The target is the bacterial transcription antitermination protein NusB.

Target sequence: MSKAPSPKTPFKGRTVGRLVAVQALFQIEQTGSSASSVVLEFLNHRLKDTQKGRRQVDTTFFVKLTEGAWSTHHRSDEVICGALKEGWPLDRIESVTRAILRAALYEILESNTPTAVIIDEYLNITHDFFDDKEVAFVNGVLNAVAKKIRQVP

Starting minibinder sequence: SPGKEPLTPDAAYLLFETKKLAQFVKRFIESGIRDLEEEKHIARIIAENPEILRDRLERVAKLVEKGTEESYREALEILDEMKRILREQ

Backbone model:
């Protein structure tokens, strides 16, 4: 049995970048601010404290992910709703979970990052905020979406 | 809920951090108490009296429900103190 090539070790700066992007997307929604203004606030203030501490952030990735996910969130929301129970509106989902799904959907749609890596990274973030029931919910949604979007014919 | 006033940037930031830290404290209480090793008399007292921690988590929940920047800041202070007691010895 041949072994698939080992995936590259995730860049730690991108892992933190994902968490910070989820936070920024949450803030965009909660404040009604533009994505560019929130990204600028994070780059100039919030992330400087983070970088001083114990975490390095891939800021290029953070910016692309946050701005990209927000610019495409109407399409992402439609795809997410298609994977939910019939008639379950996206606005009834917890607000942090919605930000997680939007960021993950952007990566599934627009990046070359392997599907398993994307899902694992966002389940780890989900686990930071929620019990296993919500983690299972996010897992189900992301796998269903990835199967549809990244499906080999 | 629908129709609520938008949060300020500081309030949104604090709310996100509060949600994350609250889950960390909850998980620590549920599963991580045995990792409080050094001079564990304070940690043991808290672990053996989970009612004290539950009361603090309930207060945090009420502060989050109140929904002001000030209430989120207070919630974070409570959670940060709980984190220090439970994890850093």
């Amino acid at each position: 049995m041949s072994k698939a090539p080992s995936p590259k070790t995730p860049f730690k700066g991108r892992t933190v970048g994902r968490l910070v992007a989820v936070q920024a997307l949450f803030q965009i929604e909660q404040t009604g601010s533009s994505a560019s203004s929130v990204v600028l606030e994070f780059l100039n203030h919030r992330l400087k404290d983070t970088q001083k501490g114990r975490r390095q952030v891939d800021t290029t990735f953070f910016v692309k992910l946050t701005e990209g996910a927000w610019s495409t969130h109407h399409r992402s929301d439609e795809v997410i709703c298609g994977a939910l129970k019939e008639g379950w509106p996206l606005d009834r989902i917890e607000s942090v979970t919605r930000a997680i799904l939007r960021a993950a959907l952007y990566e599934i749609l627009e990046s070359n990052t392997p599907t398993a890596v994307i899902i694992d990274e966002y389940l780890n973030i989900t686990h930071d905020f929620f019990d296993d029931k919500e983690v299972a919910f996010v897992n189900g949604v992301l796998n269903a979406v990835a199967k549809k979007i990244r499906q080999v014919p | 809920s629908p129709g609520k006033e938008p949060l300020t940037p500081d309030a949104a930031y604090l709310l996100f951090e509060t949600k994350k830290l609250a889950q960390f404290v909850k998980r620590f209480i549920e599963s991580g108490i045995r990792d409080l090793e050094e001079e564990k008399h304070i940690a043991r007292i808290i672990a053996e009296n989970p009612e004290i921690l539950r009361d603090r988590l309930e207060r945090v929940a009420k502060l989050v429900e109140k929904g002001t920047e000030e209430s989120y800041r207070e919630a974070l202070e409570i959670l940060d103190e709980m984190k220090r007691i439970l994890r850093e010895q």

Every structure and effect on binding described here comes from computation, not experiment.

Is the interaction with the target likely to be reinforced by A12H and F16Y? No, it is likely to be badly undermined, so the starting design remains the parent, the design on which changes are made. In the parent's first helix, Ala12 rests against target Gln27, and Phe16 sits in a largely hydrophobic pocket of target Leu19, Val22, Gln23, Phe26, Val96 and Phe129. The mutant cannot be placed reliably on the target. A buried hydroxyl at position 16 or crowding at position 12 could be responsible.

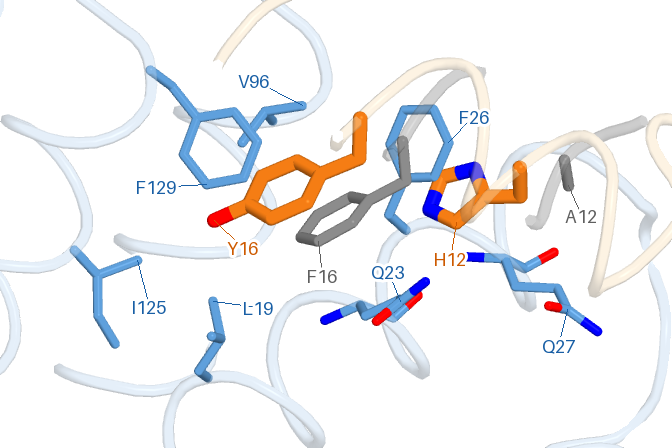
F16Y and A12H laid onto the parent's pose, with old side chains gray, new ones orange and target residues, including Phe26, Gln27 and Phe129, blue. Dashes in these pictures mark polar contacts in a single prediction; the text follows the consensus of the predictions, so the two can differ.

Tighter or looser binding after Y13H and Q23Y? Looser, the prediction says. Binder His13 still lies against target Arg46, but hydrogen bonds to target Gln23 where tyrosine packed against it. Binder Tyr23 keeps glutamine's hydrogen bond to the backbone of target Phe130 and loses the one to Asp131, which also parts from binder Lys26. The ring may disturb this polar network.

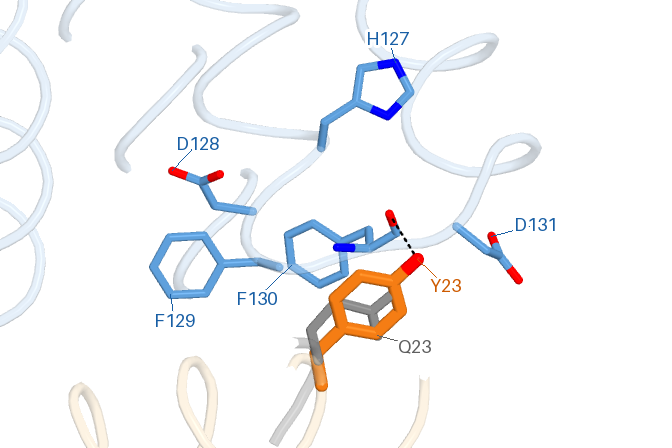
Q23Y beside the target stretch from His127 to Asp131.

If S31E and H41F went into the binder, would the complex be more or less stable? About equally stable in the model, and neither change is kept. Position 31 in the first helix and position 41 in the second make no lasting contact with the target before or after, which fits the result.

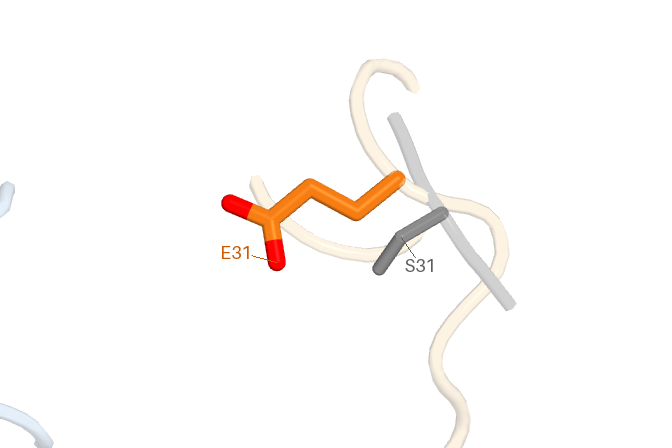
S31E, with no target residue near enough to draw.

Are P6K and F16D harmful or helpful to the complex? They are predicted to be very harmful. The parent's Pro6, in the opening loop, leans on target Thr31, but no dependable binding arrangement emerges for the mutant. Putting a charged aspartate where Phe16 filled a hydrophobic pocket is the likelier cause, since burying a charge is costly, though the two changes are not tested apart.

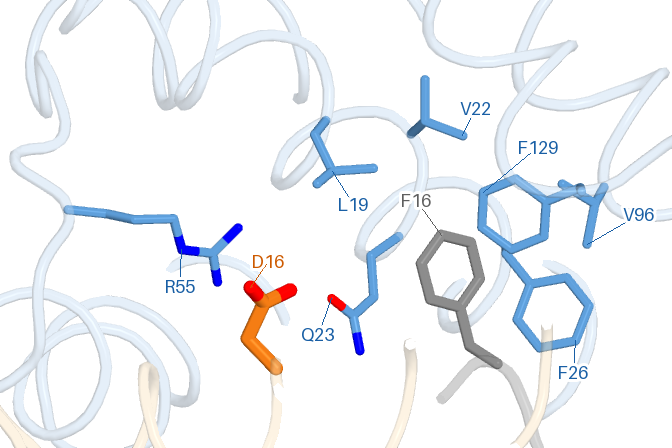
F16D laid onto the parent's pose, among target residues including Leu19, Phe26, Val96 and Phe129.

Are P9G and A12Y likely to reinforce the interaction? No, they probably undermine it. Binder position 9 only grazes the target either way, although glycine may loosen the start of the helix. Binder Tyr12 reaches target Phe26, Gln30 and Thr31 instead of Gln27. Meanwhile binder Pro6 leaves Thr31, and binder Leu7 loses its backbone hydrogen bond with Gln30, suggesting that the large ring displaces the opening loop.

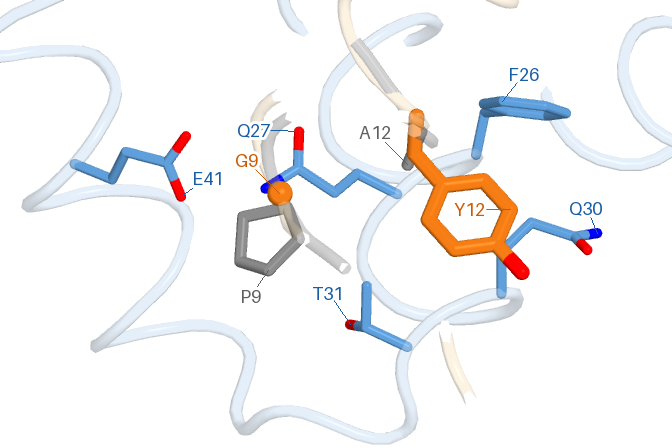
A12Y and P9G with target Phe26, Gln27, Gln30, Thr31 and Glu41.

Is binding tighter or looser after K20T and R27Q? Much looser, as computed. Binder Thr20 touches target Phe129 as lysine did, and removes a positive charge from beside target Arg55. However, the parent's Arg27 hydrogen bonds to target His127 and to the backbone at His127 and Phe130, whereas the shorter glutamine merely brushes Phe130. Losing that anchor plausibly outweighs any relief from repulsion.

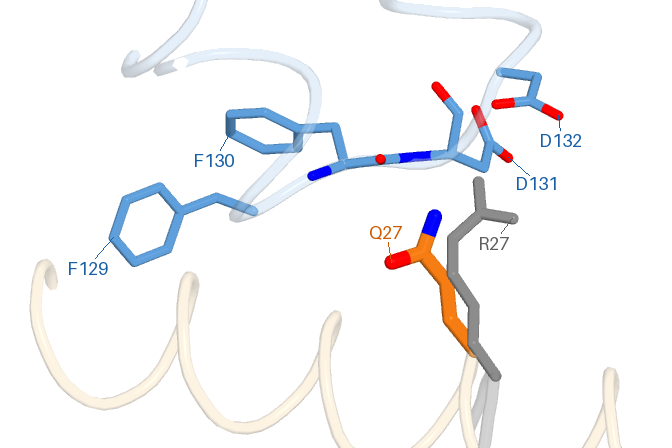
R27Q near target Phe129, Phe130, Asp131 and Asp132, with the parent laid onto the mutant's pose.

With Y13D and R27K in the binder, would the complex be more or less stable? Less stable, by prediction. Binder Asp13 gains a salt bridge to target Arg46 and a hydrogen bond to target Gln23, but that glutamine loses the tyrosine's packing and its bond to binder Glu17. Binder Lys27 holds target His127 yet misses the Phe130 backbone. The new polar contacts apparently cannot replace an aromatic ring and arginine's branched set of donors.

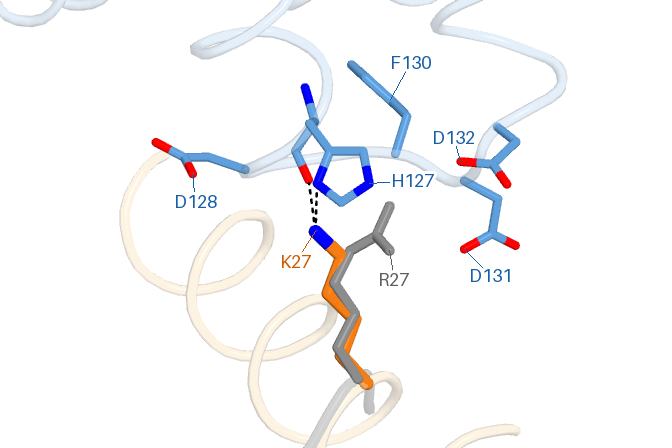
R27K with target His127, Asp128, Phe130, Asp131 and Asp132.

Do F16G and K19I harm or help the complex? They are expected to harm it severely, and the mutant has no trustworthy placement. Glycine leaves nothing to fill the pocket and tends to destabilize helices, while isoleucine cannot reproduce the salt bridge from binder Lys19 to target Glu94. The empty pocket seems the greater loss.

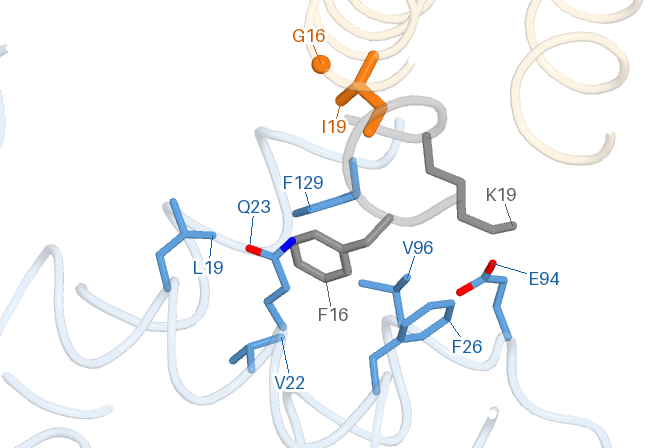
F16G and K19I laid onto the parent's pose, near target residues including Phe26, Glu94, Val96 and Phe129.

Is the interaction likely to be reinforced by E17L and K20E? No, it is likely to be greatly undermined. Leucine cannot make binder Glu17's hydrogen bond to target Gln23. Binder Glu20 still touches target Phe129 and might seem a better neighbor for target Arg55, but the target's acidic Asp128 is also nearby and may repel it. Farther along, binder Gln23 and Lys26 both lose their bonds to target Asp131.

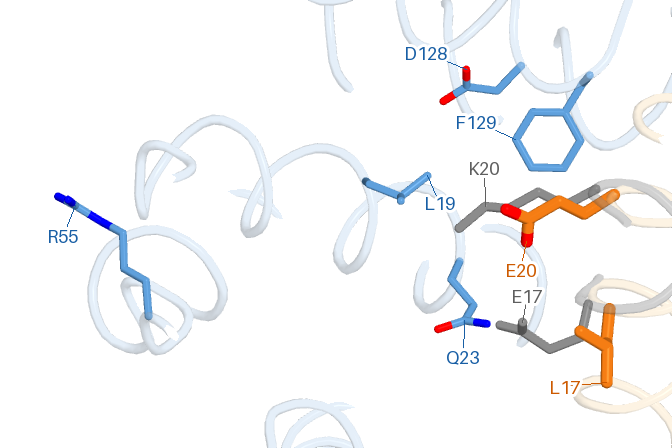
K20E and E17L with target Leu19, Gln23, Arg55, Asp128 and Phe129.

Tighter or looser binding after T8S and E51P? Much tighter, according to the prediction, and this mutant becomes the parent. Both changes lie in binder loops: position 8 only skims target Thr31, and position 51 has no steady contact, before or after. Elsewhere, binder Lys19 and Lys20 gain packing against target Phe26 and Asp128 respectively, while binder Glu30 approaches the like-charged target Asp131. Proline may stiffen its loop, but contacts at the changed positions do not explain the gain.

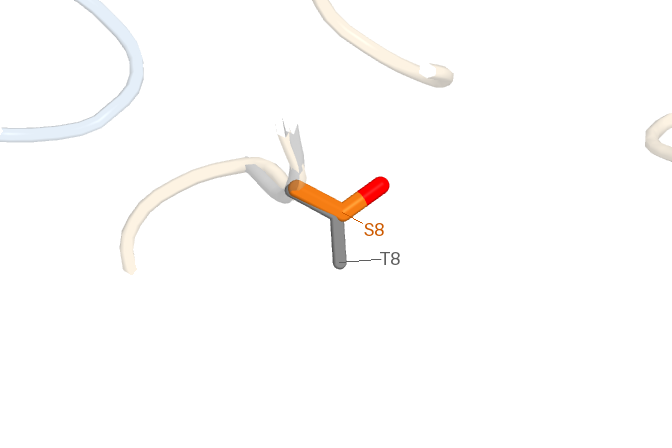
T8S, with no target residue close enough to show.

If D10E and Y13Q went into this parent, would the complex be more or less stable? Less stable, in the model. Binder Asp10's salt bridge to target Arg46 fades to a glancing contact with the longer glutamate. Binder Gln13 hydrogen bonds to Arg46 but gives up tyrosine's packing against target Gln23, which again loses its bond to binder Glu17. Side-chain length and shape seem to matter here as well as charge.

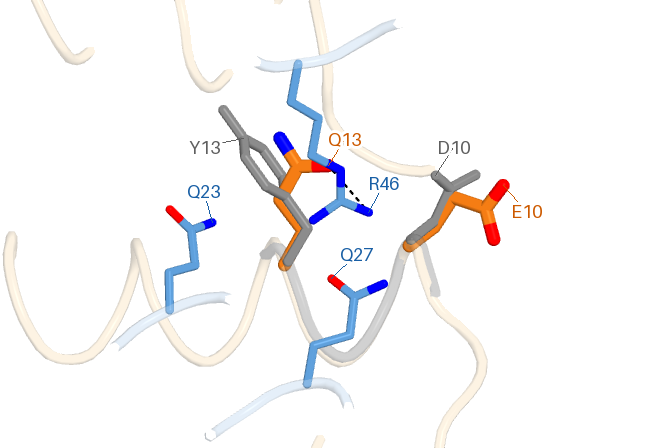
Y13Q and D10E with target Gln23, Gln27 and Arg46.

Are E5R and K19I harmful or helpful to the complex? Neither; they are computed to be roughly neutral, and the parent stays. Binder position 5, in the opening loop, has no steady partner either way. Binder Ile19 keeps target Phe129 and adds Phe130, giving up Phe26, Val96 and the salt bridge to Glu94. Binder Arg87 now pairs with Glu94, perhaps compensating. This tolerance points to F16G as the main problem in the earlier mutant carrying K19I.

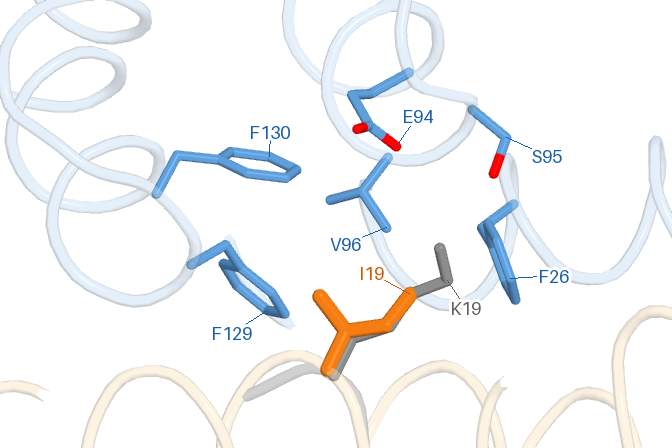
K19I with target Phe26, Glu94, Ser95, Val96, Phe129 and Phe130.

Are L15V and R44F likely to reinforce the interaction? No, they are likely to weaken it sharply. Binder Val15 still meets target Phe26, but valine is shorter than leucine and less suited to a helix, and binder Lys19 slips off target Phe26 and Val96. In the second helix, binder Arg44 lay against target Arg54 despite their like charges. Phenylalanine loses that contact, and binder Glu48's salt bridge to Arg54 goes too. Either site could account for the damage.

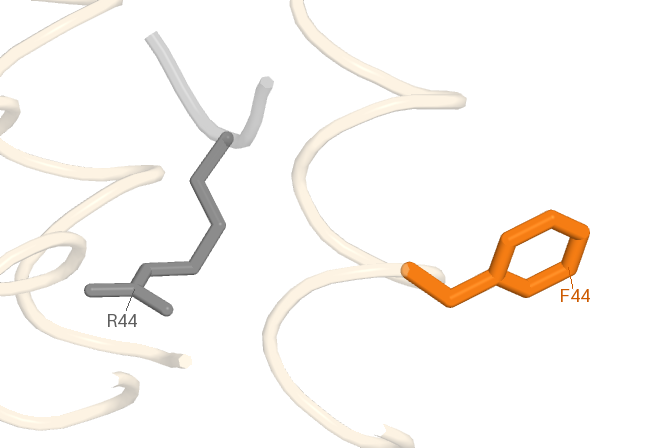
R44F, with the parent laid onto the mutant's pose and no target residue near enough to draw.

Is binding tighter or looser after H41F and L57A? Tighter, as modelled, and both changes pass into the new parent. Unlike histidine, binder Phe41 settles against target Gly53 and Arg55, while position 57 in the third helix stays off the interface. Binder Glu38 gains a salt bridge to Arg55, and target Asp128 gains one with binder Lys20, plus packing from binder Phe24. Phe41 made no such contacts alongside S31E, so its effect may depend on L57A or the inherited loop changes.

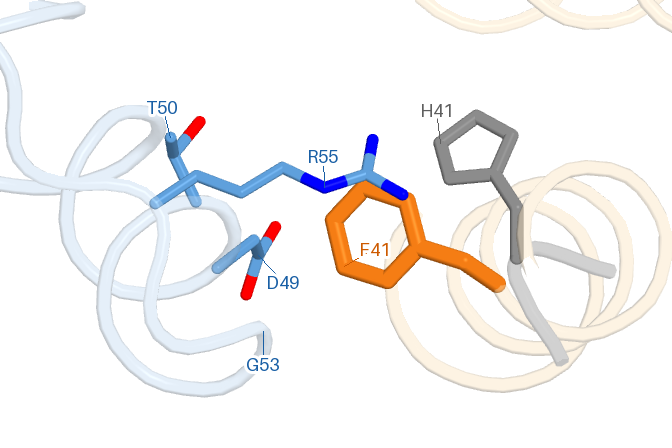
H41F with target Asp49, Thr50, Gly53 and Arg55.

Would A12D and K19H make the complex more or less stable? Far less stable, by prediction, with no reliable placement of the mutant. Aspartate brings charge to the spot where binder Ala12 met target Gln27, and histidine is unlikely to preserve binder Lys19's salt bridge with target Glu94. Since position 19 tolerated isoleucine, A12D is the stronger suspect.

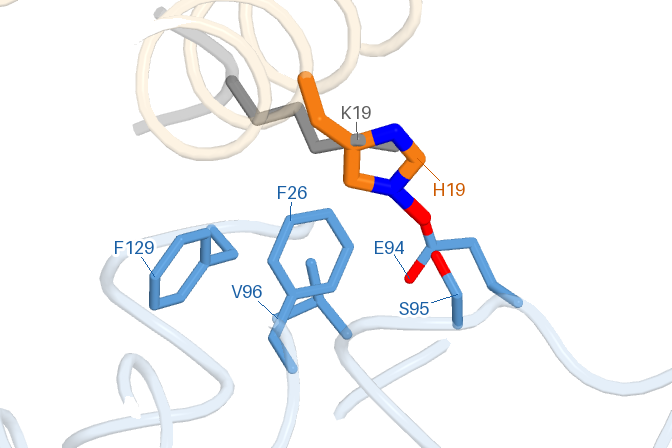
K19H with target Phe26, Glu94, Ser95, Val96 and Phe129.

The best design overall carries T8S, H41F, E51P and L57A, and is predicted to bind far better than the start, with a confidently modelled interface.

Final sequence: SPGKEPLSPDAAYLLFETKKLAQFVKRFIESGIRDLEEEKFIARIIAENPPILRDRAERVAKLVEKGTEESYREALEILDEMKRILREQ

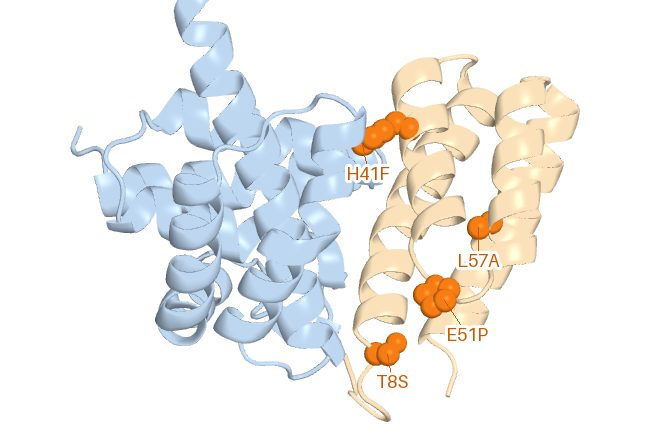
The whole final complex, with the target pale blue, the binder pale orange and side chains that differ from the start as orange spheres.

Against NusB, the predictions favor a binder helix with a hydrophobic center: Phe16 in the pocket around target Phe26, Val96 and Phe129, Leu15 beside it, and a small Ala12 that leaves room for the opening loop to meet target Gln30 and Thr31. On one side, they favor binder Asp10 and an aromatic Tyr13 against target Arg46, with binder Glu17 hydrogen bonding to target Gln23. On the other, they favor hydrogen bond donors and positive charges, with binder Lys20, Gln23, Lys26 and Arg27 facing the target's acidic stretch from His127 to Asp131. Binder position 19 is more forgiving, accepting lysine or isoleucine.

The predicted gains come from mutants that leave this helix's sequence intact, one altering the loops and the other bringing binder Phe41 and Glu38 against target Arg55. Because changes come in pairs, individual blame remains an inference, but the predictions argue against replacing binder Phe16, adding bulk or charge at position 12, giving up Tyr13 or Arg27, or introducing E17L with K20E or L15V with R44F.